# Reading a nanobody's grip on a dodecin-domain protein, one substitution at a time

One arginine stands out on this target: a long, positively charged side chain on a helix, beside a strand edge lined with greasy residues. What should a binder place against it, and against the strand next door? The target is a dodecin domain-containing protein from Euzebyales, and the binder is a nanobody. Both the structures and the outcomes below are computed: each round reports a forecast shift in binding, not one observed at the bench.

Target sequence: MAVLNSIELQGVSETGWREAANEALSEAGRTLRHIRRMDVLGTSAAVGSDGAVTEYRAQVRLTFEVETAHEREGRAGATPQGRPPRAGR

Starting nanobody: DVQLVESGGGLVQPGGSLRLSCAASESISSILLLAWYRQGPGEQRELVAVISSVGSTLYADSVKGRFTISRDNAKNMVYLLMSNLRPEDTAVYYCNRSANAPWGQGTQVTVSS

The two are predicted to dock like this:
């Protein structure tokens, strides 16, 4: 059984909104495992004094699967394996 | 490379409270996720709480409702307020920006009568 959870964050890029969203996804993947969905909630840009965009911003919601304590505890006959339950989440 | 230093641990009775602090060597305002982890005796390190750059938070089920993560970008600090502590919360607590980044020494929390 998988429980879904989500977190919102803002990615940034000097290149574009896709790159800003991907930065958020890439960074979150270093902490969260099993990311299944990214929703782009909004985009914005900082504009410099010369009228050029200086920073693209994307606010995203990432949805990911969470292993429950029941799934960890309820395995019959299993020795706790060396895979850390939170490393790389 | 930002360095993160944990402090505020100690010995506390069950039901007690502690606030852990994580001091950053550089600005944290651009760090997208900051997290507390813990490792109990003989256990693997586990994620406890996460806070995003926009203040969105996540908690492990075992601490939900009892722990609060916060960040203060002006002071370059991350906090973990722990309430209603239980013996199973005994662990070394670590603050980090990702599981791939170097780990600090952590701060020991011991909950015992």
């Amino acid at each position: 059984m998988a429980v879904l959870n989500s977190i919102e964050l803002q990615g940034v890029s000097e290149t574009g909104w896709r790159e800003a969203a991907n930065e958020a996804l890439s960074e979150a993947g270093r902490t969260l495992r099993h990311i299944r969905r990214m929703d782009v909630l909004g985009t914005s840009a900082a504009v410099g004094s010369d009228g050029a965009v200086t920073e693209y911003r994307a606010q995203v919601r990432l949805t990911f699967e969470v292993e429950t304590a029941h799934e960890r505890e309820g395995r019959a006959g299993a020795t706790p394996q060396g895979r850390p339950p939170r490393a790389g989440r | 490379d930002v360095q993160l230093v944990e402090s505020g641990g100690g010995l506390v009775q069950p039901g007690g409270s502690l606030r852990l602090s994580c001091a950053a060597s550089e600005s944290i305002s651009s760090i997208l996720l900051l997290a507390w982890y813990r490792q109990g005796p003989g256990e693997q390190r586990e994620l406890v709480a996460v806070i995003s750059s926009v203040g969105s938070t996540l908690y492990a089920d075992s601490v939900k409702g009892r722990f609060t993560i916060s960040r203060d970008n002006a002071k370059n600090m991350v906090y973990l307020l722990m309430s209603n502590l239980r013996p199973e919360d005994t662990a070394v607590y670590y603050c980090n920006r990702s599981a791939n980044a170097p780990w600090g020494q952590g701060t020991q929390v011991t909950v015992s009568s």

Numbering simply runs along each chain as shown. The arginine is the target's Arg30. In the starting model, the binder's CDR3 meets it with Ser98, which packs against it, and Ala99, which pairs with it backbone to backbone. Nearby, binder Arg97 forms a salt bridge with target Glu27. CDR1 and CDR2 cover the strand from Asn5 to Leu9. Each round changes the parent, the best design so far.

## Leucine 32 to isoleucine, serine 52 to aspartate, serine 98 to alanine

What happens when all three CDR loops change at once, with isoleucine at 32 in CDR1, aspartate at 52 in CDR2 and alanine at 98 in CDR3?

Result: predicted affinity is far lower, and the parent stays. In the parent, binder Leu32 packs on target Leu9, Ala24 and Glu27, while Ser52 touches Ile7 and Leu9 and its side chain hydrogen-bonds to the backbone of Glu8. The variant has no reliable modelled placement, so its new contacts cannot be read. One possible factor is the negative charge that Asp52 brings near target Glu8, but three substitutions share this outcome.

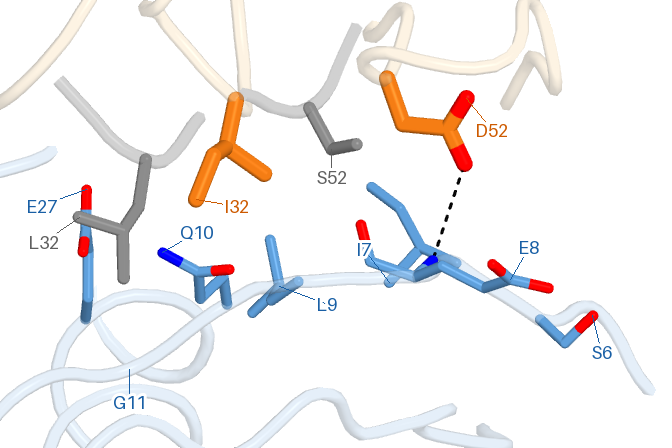
Leucine 32 to isoleucine and serine 52 to aspartate near target Ile7, Glu8, Leu9 and Glu27, with old side chains gray, new ones orange and target residues blue. In every panel, a dashed line is a polar contact in that particular model; only those that persist from model to model count as bonds in the text.

## Serine 52 to lysine, serine 53 to leucine, alanine 99 to valine

Does the strand accept a long, charged lysine at 52 and a greasy leucine at 53, with valine at 99 in CDR3?

Result: computed binding goes down sharply, so the parent is kept. Ser52 had its hydrogen bond to the Glu8 backbone, Ser53 only grazed target Gln10, and Ala99 paired with Arg30 through its backbone. The model cannot settle where this variant sits. Lysine is much bulkier than serine, which may matter at 52, though the round cannot separate the three.

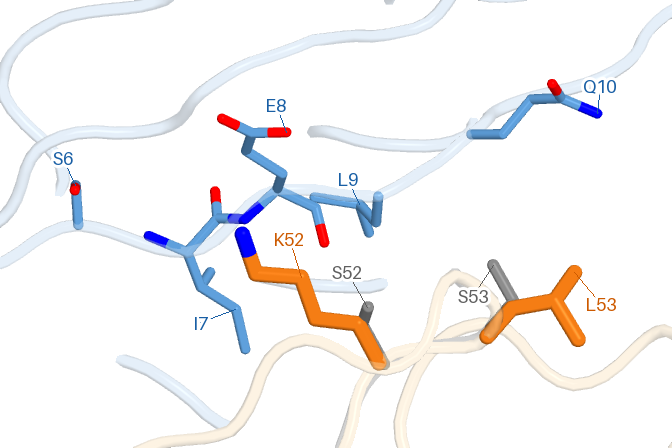
Serine 52 to lysine and serine 53 to leucine near target Ile7, Glu8, Leu9 and Gln10, with the variant laid onto the earlier design's pose.

## Serine 52 to methionine, valine 54 to lysine, serine 98 to histidine

If 52 becomes long but uncharged, as methionine, while valine 54 in CDR2 turns to lysine and serine 98 to histidine, does the interface hold?

Result: it does not in the model; predicted affinity is much lower and the parent remains. Val54 had packed on target Glu8 and Leu9, and Ser98 on Arg30. No trustworthy pose emerges to show what replaces those contacts. Lysine may suit the greasy side of position 54 poorly, but the blame cannot be assigned.

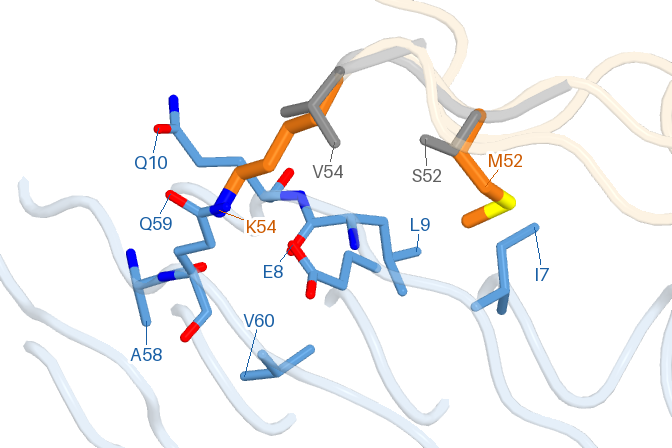
Serine 52 to methionine and valine 54 to lysine near target Glu8, Leu9, Gln10 and Gln59, with the variant laid onto the earlier design's pose.

## Leucine 32 to histidine, serine 56 to asparagine, serine 98 to threonine

Can CDR1 carry a polar ring at 32 while CDR2 takes asparagine at 56 and CDR3 takes threonine at 98?

Result: computed binding falls a long way, and the parent is unchanged. Leu32 had offered a greasy surface to target Leu9 and Ala24, and the side chain of Ser56 had hydrogen-bonded to the backbone of Glu8. The variant's placement is too uncertain to interpret. Histidine is more polar than leucine, a plausible handicap here, but not an isolated one.

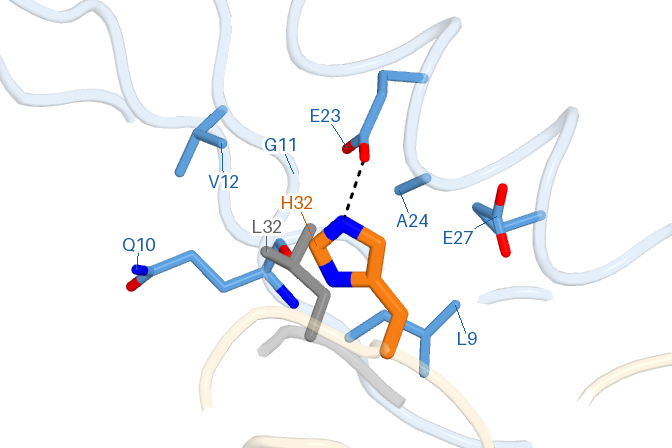
Leucine 32 to histidine near target Leu9, Glu23, Ala24 and Glu27.

## Serine 53 to asparagine, leucine 58 to asparagine, alanine 99 to isoleucine

What if two CDR2 positions, 53 and 58, become asparagine, while position 99 in CDR3 grows from alanine to isoleucine?

Result: predicted affinity is far higher, and this design becomes the parent. Asn53 turns a glancing touch into a side-chain hydrogen bond to the backbone of target Gln10. Asn58 keeps Leu58's packing on target Asn5 and Phe64, and adds hydrogen bonds to Asn5 and to the backbone of Ser6. Ile99 keeps the backbone pairing with Arg30. Asparagine's polar side chain plausibly suits the strand's exposed polar groups, but the pose also shifts and the three substitutions share the credit.

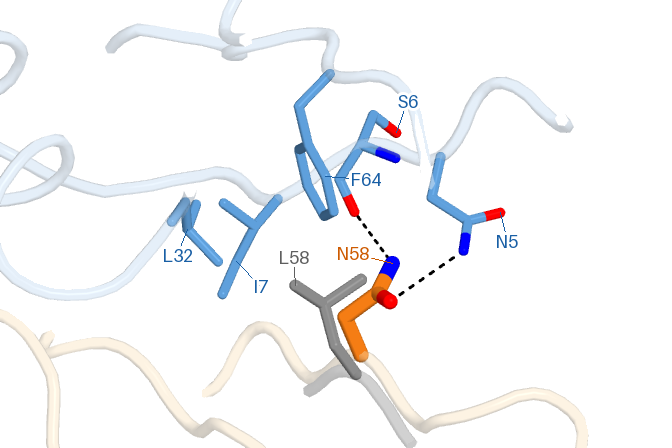
Leucine 58 to asparagine near target Asn5, Ser6, Ile7 and Phe64.

## Serine 52 to glycine

On this new parent, what does the side chain of Ser52 contribute? Glycine at 52 removes it.

Result: computed binding goes down, and serine stays in the parent. Gly52 merely brushes target Ile7, Glu8 and Leu9, where Ser52 had packed and hydrogen-bonded. Binder Leu32 also loses its contact with Leu9. Elsewhere, binder Leu33 gains Ile7 and Ser98 gains a hydrogen bond to the Arg30 backbone, without making up the difference. The likely cost is the missing serine hydroxyl, since glycine has no polar side chain to offer.

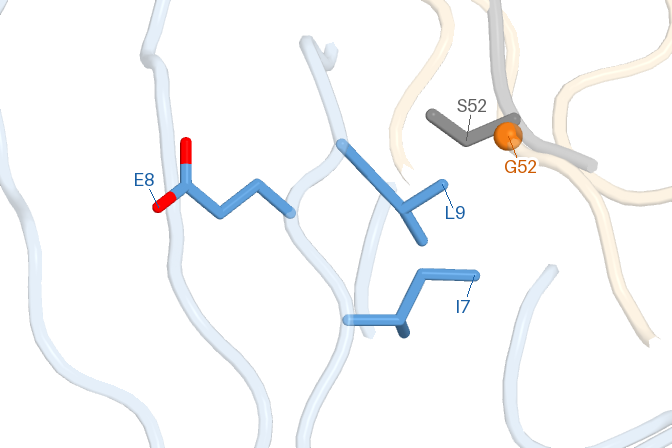
Serine 52 to glycine near target Ile7, Glu8 and Leu9.

## Valine 50 to leucine

Is there profit in a larger greasy residue at 50, at the start of CDR2?

Result: predicted affinity is about level, so the parent is retained. Leu50 reaches target Leu32 and Phe64 as well as Ile7, the only one of these that Val50 touches. The pose shifts, however. Binder Leu33 trades target Leu9 for Ile7, Asn58 lets go of Phe64, Tyr37 gains a hydrogen bond to the Thr31 backbone, and Arg97 comes near the like-charged Arg30. Gains and losses may roughly cancel.

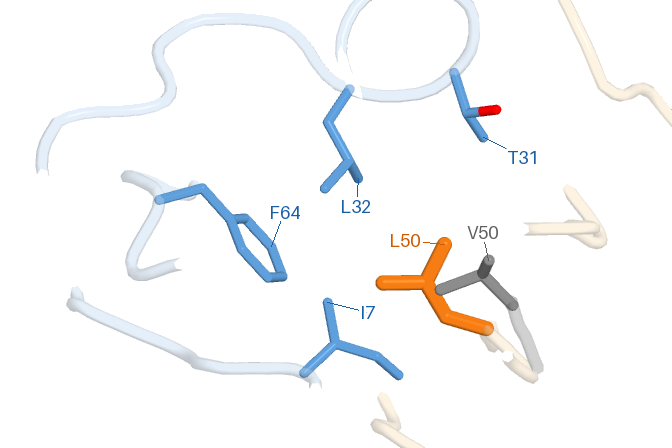
Valine 50 to leucine near target Ile7, Thr31, Leu32 and Phe64.

## Serine 52 to aspartate

Aspartate at 52 has appeared only in company. What does it do alone?

Result: computed binding drops steeply, and the parent keeps Ser52. The model finds no dependable pose, so the fate of serine's hydrogen bond to the Glu8 backbone is unknown. This time the drop belongs to one substitution. Aspartate is both larger than serine and negatively charged beside target Glu8, and either property could contribute.

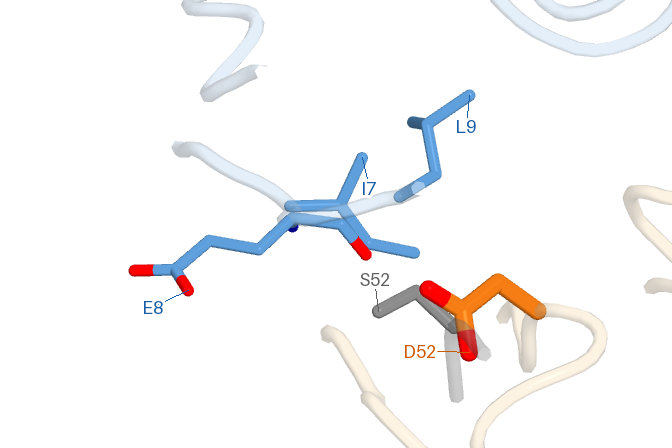
Serine 52 to aspartate near target Ile7, Glu8 and Leu9.

## Leucine 32 to phenylalanine, asparagine 53 to aspartate, tyrosine 59 to asparagine

Would a broad aromatic ring at 32 help, with aspartate at 53 and asparagine at 59 in CDR2?

Result: predicted affinity is lower, and the parent stands. Phe32 keeps leucine's contacts with target Leu9, Ala24 and Glu27 and adds Gln10, Gly11 and Glu23. Asp53 keeps the hydrogen bond to the Gln10 backbone. Asn59 gives up only Tyr59's faint touch on Asn5. These contacts do not explain the loss.

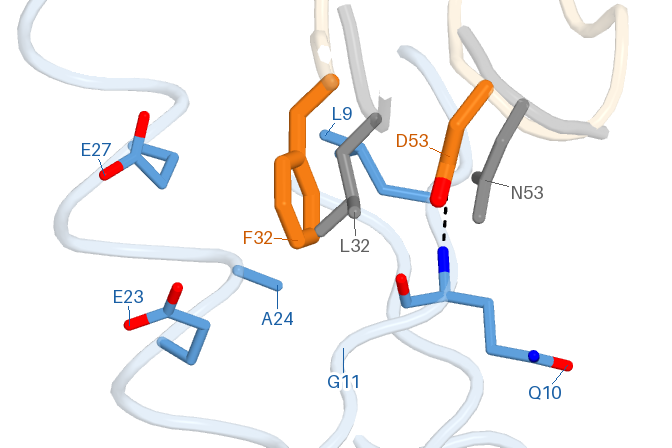
Leucine 32 to phenylalanine and asparagine 53 to aspartate near target Leu9, Gln10, Glu23 and Glu27.

## Leucine 32 to asparagine

Asparagine is at home at 53 and 58 in the parent. Does it also serve at 32 in CDR1?

Result: computed binding goes down, so leucine remains. Asn32 hydrogen-bonds to target Glu23 and to the backbone of Gln10, and still packs on Glu27, but it no longer packs on Leu9 and Ala24. The inference is that a polar side chain poorly replaces greasy contact here, even when it finds hydrogen bonds.

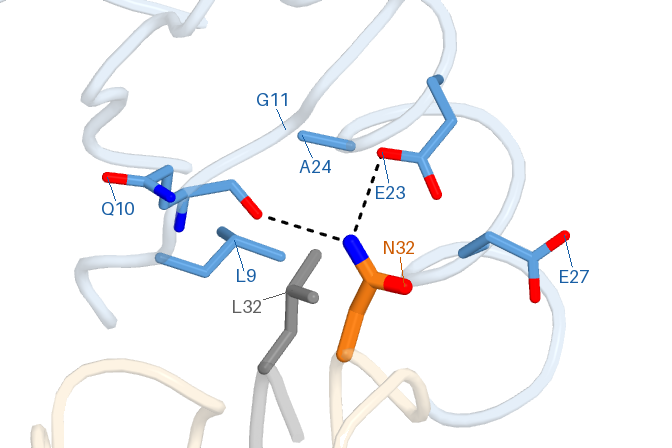
Leucine 32 to asparagine near target Leu9, Gln10, Glu23 and Glu27.

## Leucine 32 to isoleucine, valine 54 to isoleucine, asparagine 100 to aspartate

What if 32 and 54 both stay greasy but change shape, while CDR3 takes an acid at 100?

Result: predicted affinity hardly moves, and the parent is not replaced. Ile32 holds target Leu9 and Glu27 but loses Ala24. Ile54 keeps Glu8 and Leu9 and exchanges Gln10 for Gln59. Asp100 just grazes Arg30, where Asn100 had no steady contact, and binder Leu33 loses Leu9. Similar greasy character at 32 and 54 may explain the small effect, though offsetting changes are possible.

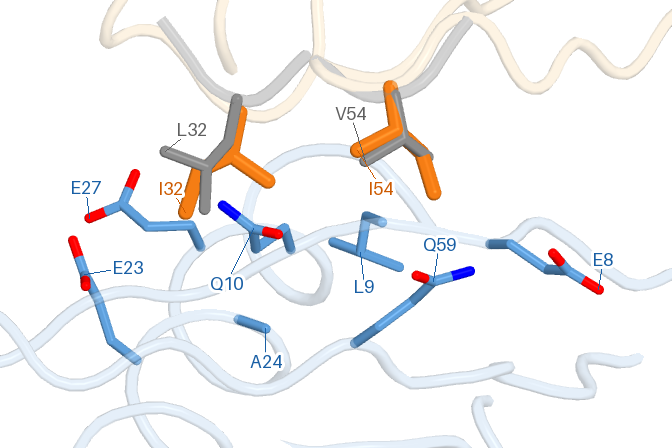
Leucine 32 to isoleucine and valine 54 to isoleucine near target Leu9, Ala24, Glu27 and Gln59.

## Serine 52 to methionine, serine 56 to asparagine, asparagine 58 to glutamine

Can three CDR2 positions lengthen together, with methionine at 52, asparagine at 56 and glutamine at 58?

Result: computed binding is far weaker, and the parent holds. All three original side chains hydrogen-bond to the strand: Ser52 and Ser56 to the Glu8 backbone, and Asn58 to Asn5 and the Ser6 backbone. The variant cannot be placed with assurance. Added length along this closely held strand is a reasonable suspect, with no single residue singled out.

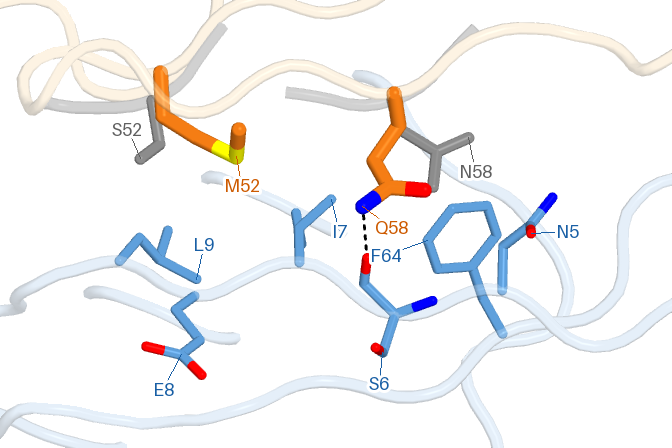
Asparagine 58 to glutamine and serine 52 to methionine near target Asn5, Ser6, Glu8 and Phe64.

## Serine 98 to aspartate

What does a negative charge at 98 in CDR3 do opposite the target's Arg30?

Result: predicted affinity is higher, and the aspartate design becomes the parent. Ser98 only packed on Arg30; Asp98 packs there and adds a salt bridge. Opposite charges offer a simple explanation. The pose shifts too: binder Leu33 gains target Ile7, Tyr37 gains a hydrogen bond to the Thr31 backbone, and binder Arg97 comes near Arg30, a like-charge approach that the gain outweighs.

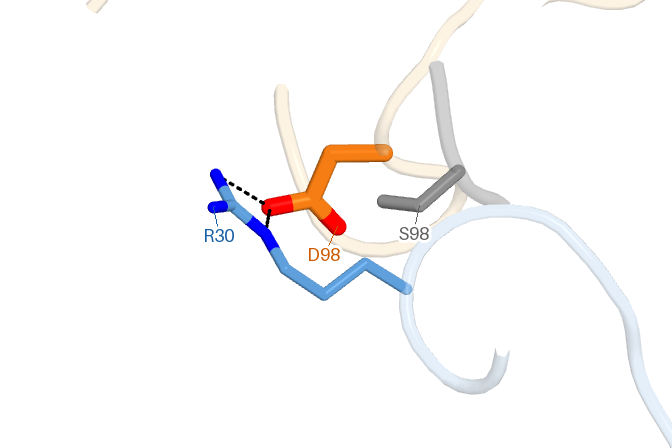
Serine 98 to aspartate near target Arg30, with the old binder laid onto the new pose.

## Isoleucine 99 to threonine

Next to Asp98, does position 99 need its greasy side chain, or will threonine do?

Result: computed binding goes down, and isoleucine stays. Thr99 keeps the backbone pairing with Arg30 and adds a side-chain hydrogen bond to that residue's backbone, but loses Ile99's packing on target Thr31 and Arg33. The pose shifts, and contacts farther off disappear: Leu33 with Ile7, Tyr37 with Thr31, and Arg97's salt bridge with Glu27. Threonine's smaller greasy surface may be part of the cost.

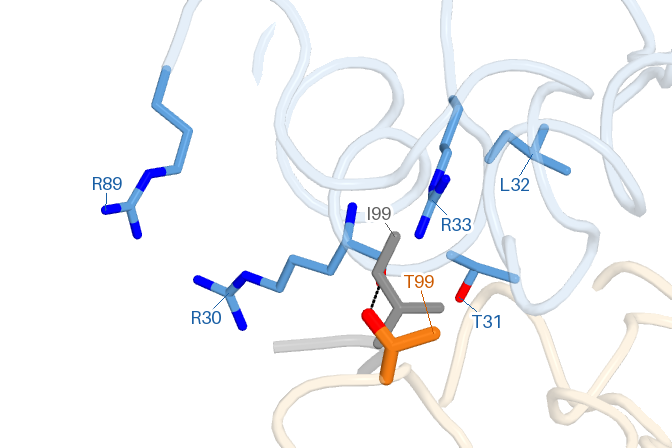
Isoleucine 99 to threonine near target Arg30, Thr31, Leu32 and Arg33.

## Serine 56 to asparagine, arginine 97 to phenylalanine, aspartate 98 to serine

What if CDR3 gives up both charges, with phenylalanine at 97 and serine back at 98, while asparagine sits at 56?

Result: predicted affinity is far lower, and the parent is untouched. Asn56 still hydrogen-bonds to the Glu8 backbone and packs on Ile7 and Glu8. Phe97 retains a backbone hydrogen bond to Thr31 but loses the salt bridge with Glu27, and Ser98 loses the one with Arg30. Losing both charge pairs is a likely contributor, although the shares are not separated.

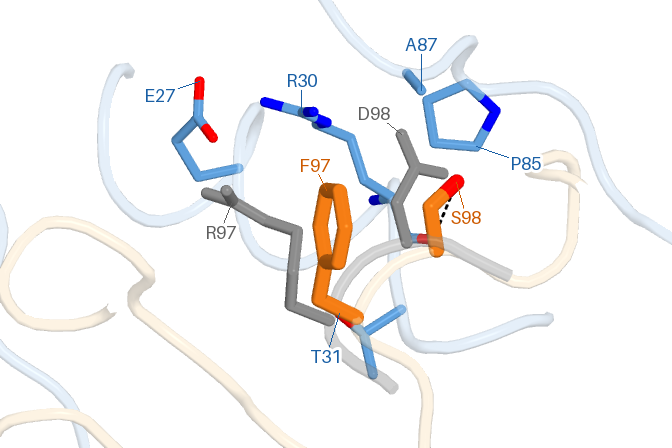
Arginine 97 to phenylalanine and aspartate 98 to serine near target Glu27, Arg30, Thr31 and Pro85.

## Serine 52 to tryptophan, asparagine 58 to lysine, arginine 97 to aspartate

How does the site respond to a very large ring at 52, a positive charge at 58 and a reversed charge at 97?

Result: computed binding collapses, and the parent carries on. Arg97 had bridged to target Glu27, and an aspartate there would set acid against acid. Ser52 and Asn58 had held the strand by hydrogen bonds. With no dependable pose, the charge reversal remains a sensible suspicion rather than a demonstrated cause.

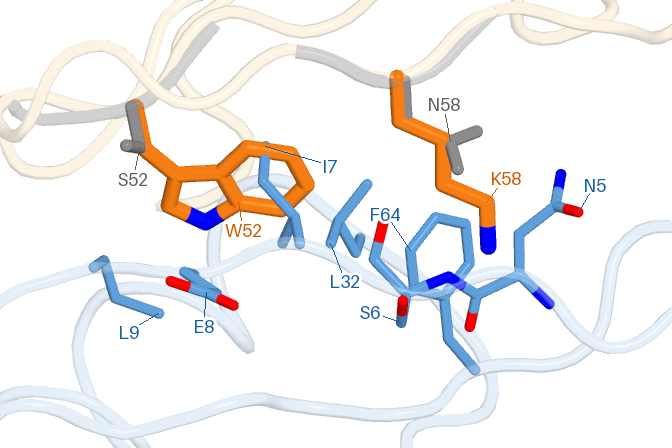
Asparagine 58 to lysine and serine 52 to tryptophan near target Asn5, Ile7, Glu8 and Phe64, with the variant laid onto the earlier design's pose.

## Leucine 33 to glutamine, alanine 35 to tyrosine, asparagine 58 to serine

Can CDR1 become polar at 33 and bulky at 35, while 58 shrinks to serine?

Result: predicted affinity is much lower, so the parent survives. Leu33 packs on target Ile7, Leu9, Ala28, Thr31 and Leu32; Gln33 keeps only Leu9. Tyr35 gains packing on Thr31 and Leu32. Ser58 keeps a hydrogen bond to Asn5 but loses the Ser6 backbone and the packing. The pose shifts, costing Tyr37's hydrogen bond to Thr31 and Arg97's packing on Arg30. The polar swap at 33 probably hurts, but it is not tested alone.

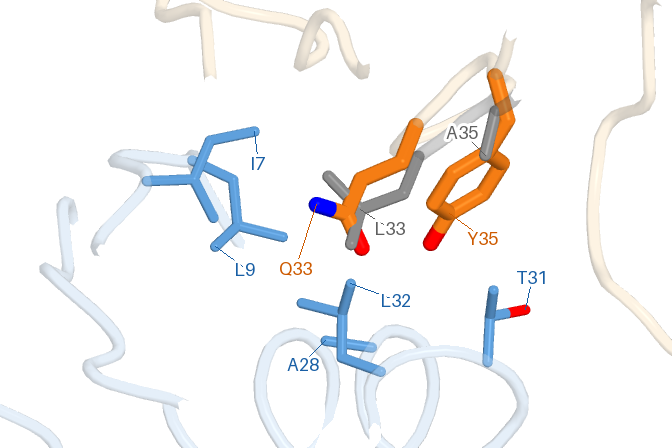
Leucine 33 to glutamine and alanine 35 to tyrosine near target Ile7, Leu9, Ala28 and Leu32.

## Serine 52 to tyrosine, aspartate 98 to threonine, proline 102 to alanine

Does tyrosine, large but bearing a hydroxyl, suit 52 when 98 becomes threonine and 102 becomes alanine?

Result: computed binding is far lower, and the parent stays in place. Pro102 had no steady target contact, whereas Ser52 held the Glu8 backbone and Asp98 bridged to Arg30. Threonine carries no charge to keep that bridge. The variant's pose is unreliable, so the balance among the three stays open.

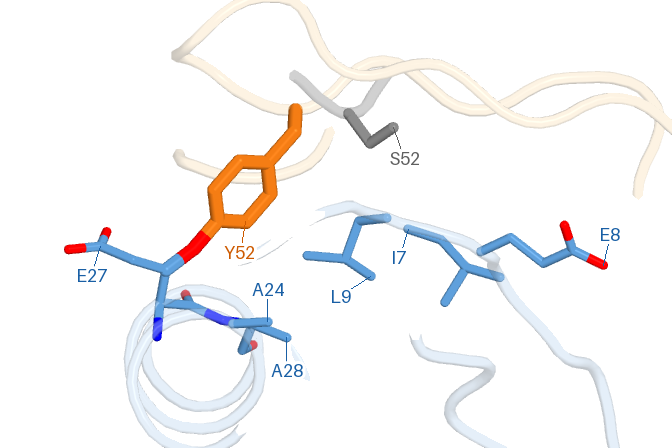
Serine 52 to tyrosine near target Ile7, Glu8, Leu9 and Ala28.

## The design that remains

The best design overall is the parent from the serine 98 to aspartate round. It differs from the start by asparagine at 53 and 58, aspartate at 98 and isoleucine at 99, and its predicted affinity is far higher than the starting design's.

Final nanobody: DVQLVESGGGLVQPGGSLRLSCAASESISSILLLAWYRQGPGEQRELVAVISNVGSTNYADSVKGRFTISRDNAKNMVYLLMSNLRPEDTAVYYCNRDINAPWGQGTQVTVSS

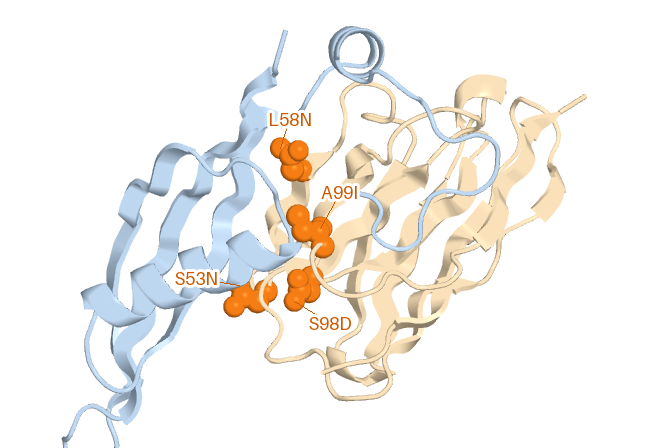
The whole final complex, with the target pale blue, the binder pale orange and the side chains that differ from the start shown as orange spheres.

## What this target wants from a binder

The predictions favor a binder that matches two surfaces. Against the strand, CDR2 does best with small or medium polar side chains. Position 52 favors serine: glycine alone lowers predicted affinity, aspartate alone lowers it far more, and every larger residue tried there sits in a design that falls sharply, though always with partners. Asparagine at 53 and 58 belongs to the largest predicted gain, shared with isoleucine at 99. Serine at 56 is best left alone for now, since asparagine there appears only in losing combinations.

Greasy side chains suit 32, 33, 50 and 54. At 32, asparagine alone is predicted to be worse, while isoleucine passes in one near-neutral combination. Leucine at 50 is as acceptable as valine. The case against glutamine at 33 and lysine at 54 is weaker, because neither is isolated.

Against the helix, charge should be matched. Aspartate at 98 facing target Arg30 is the clearest single gain. Arginine at 97 facing Glu27 looks worth keeping, though its replacements were never tried alone. Isoleucine at 99 is favored over threonine. The things to avoid are bulk or acid at 52, polar replacements at 32, and the loss of the charge pair at 98.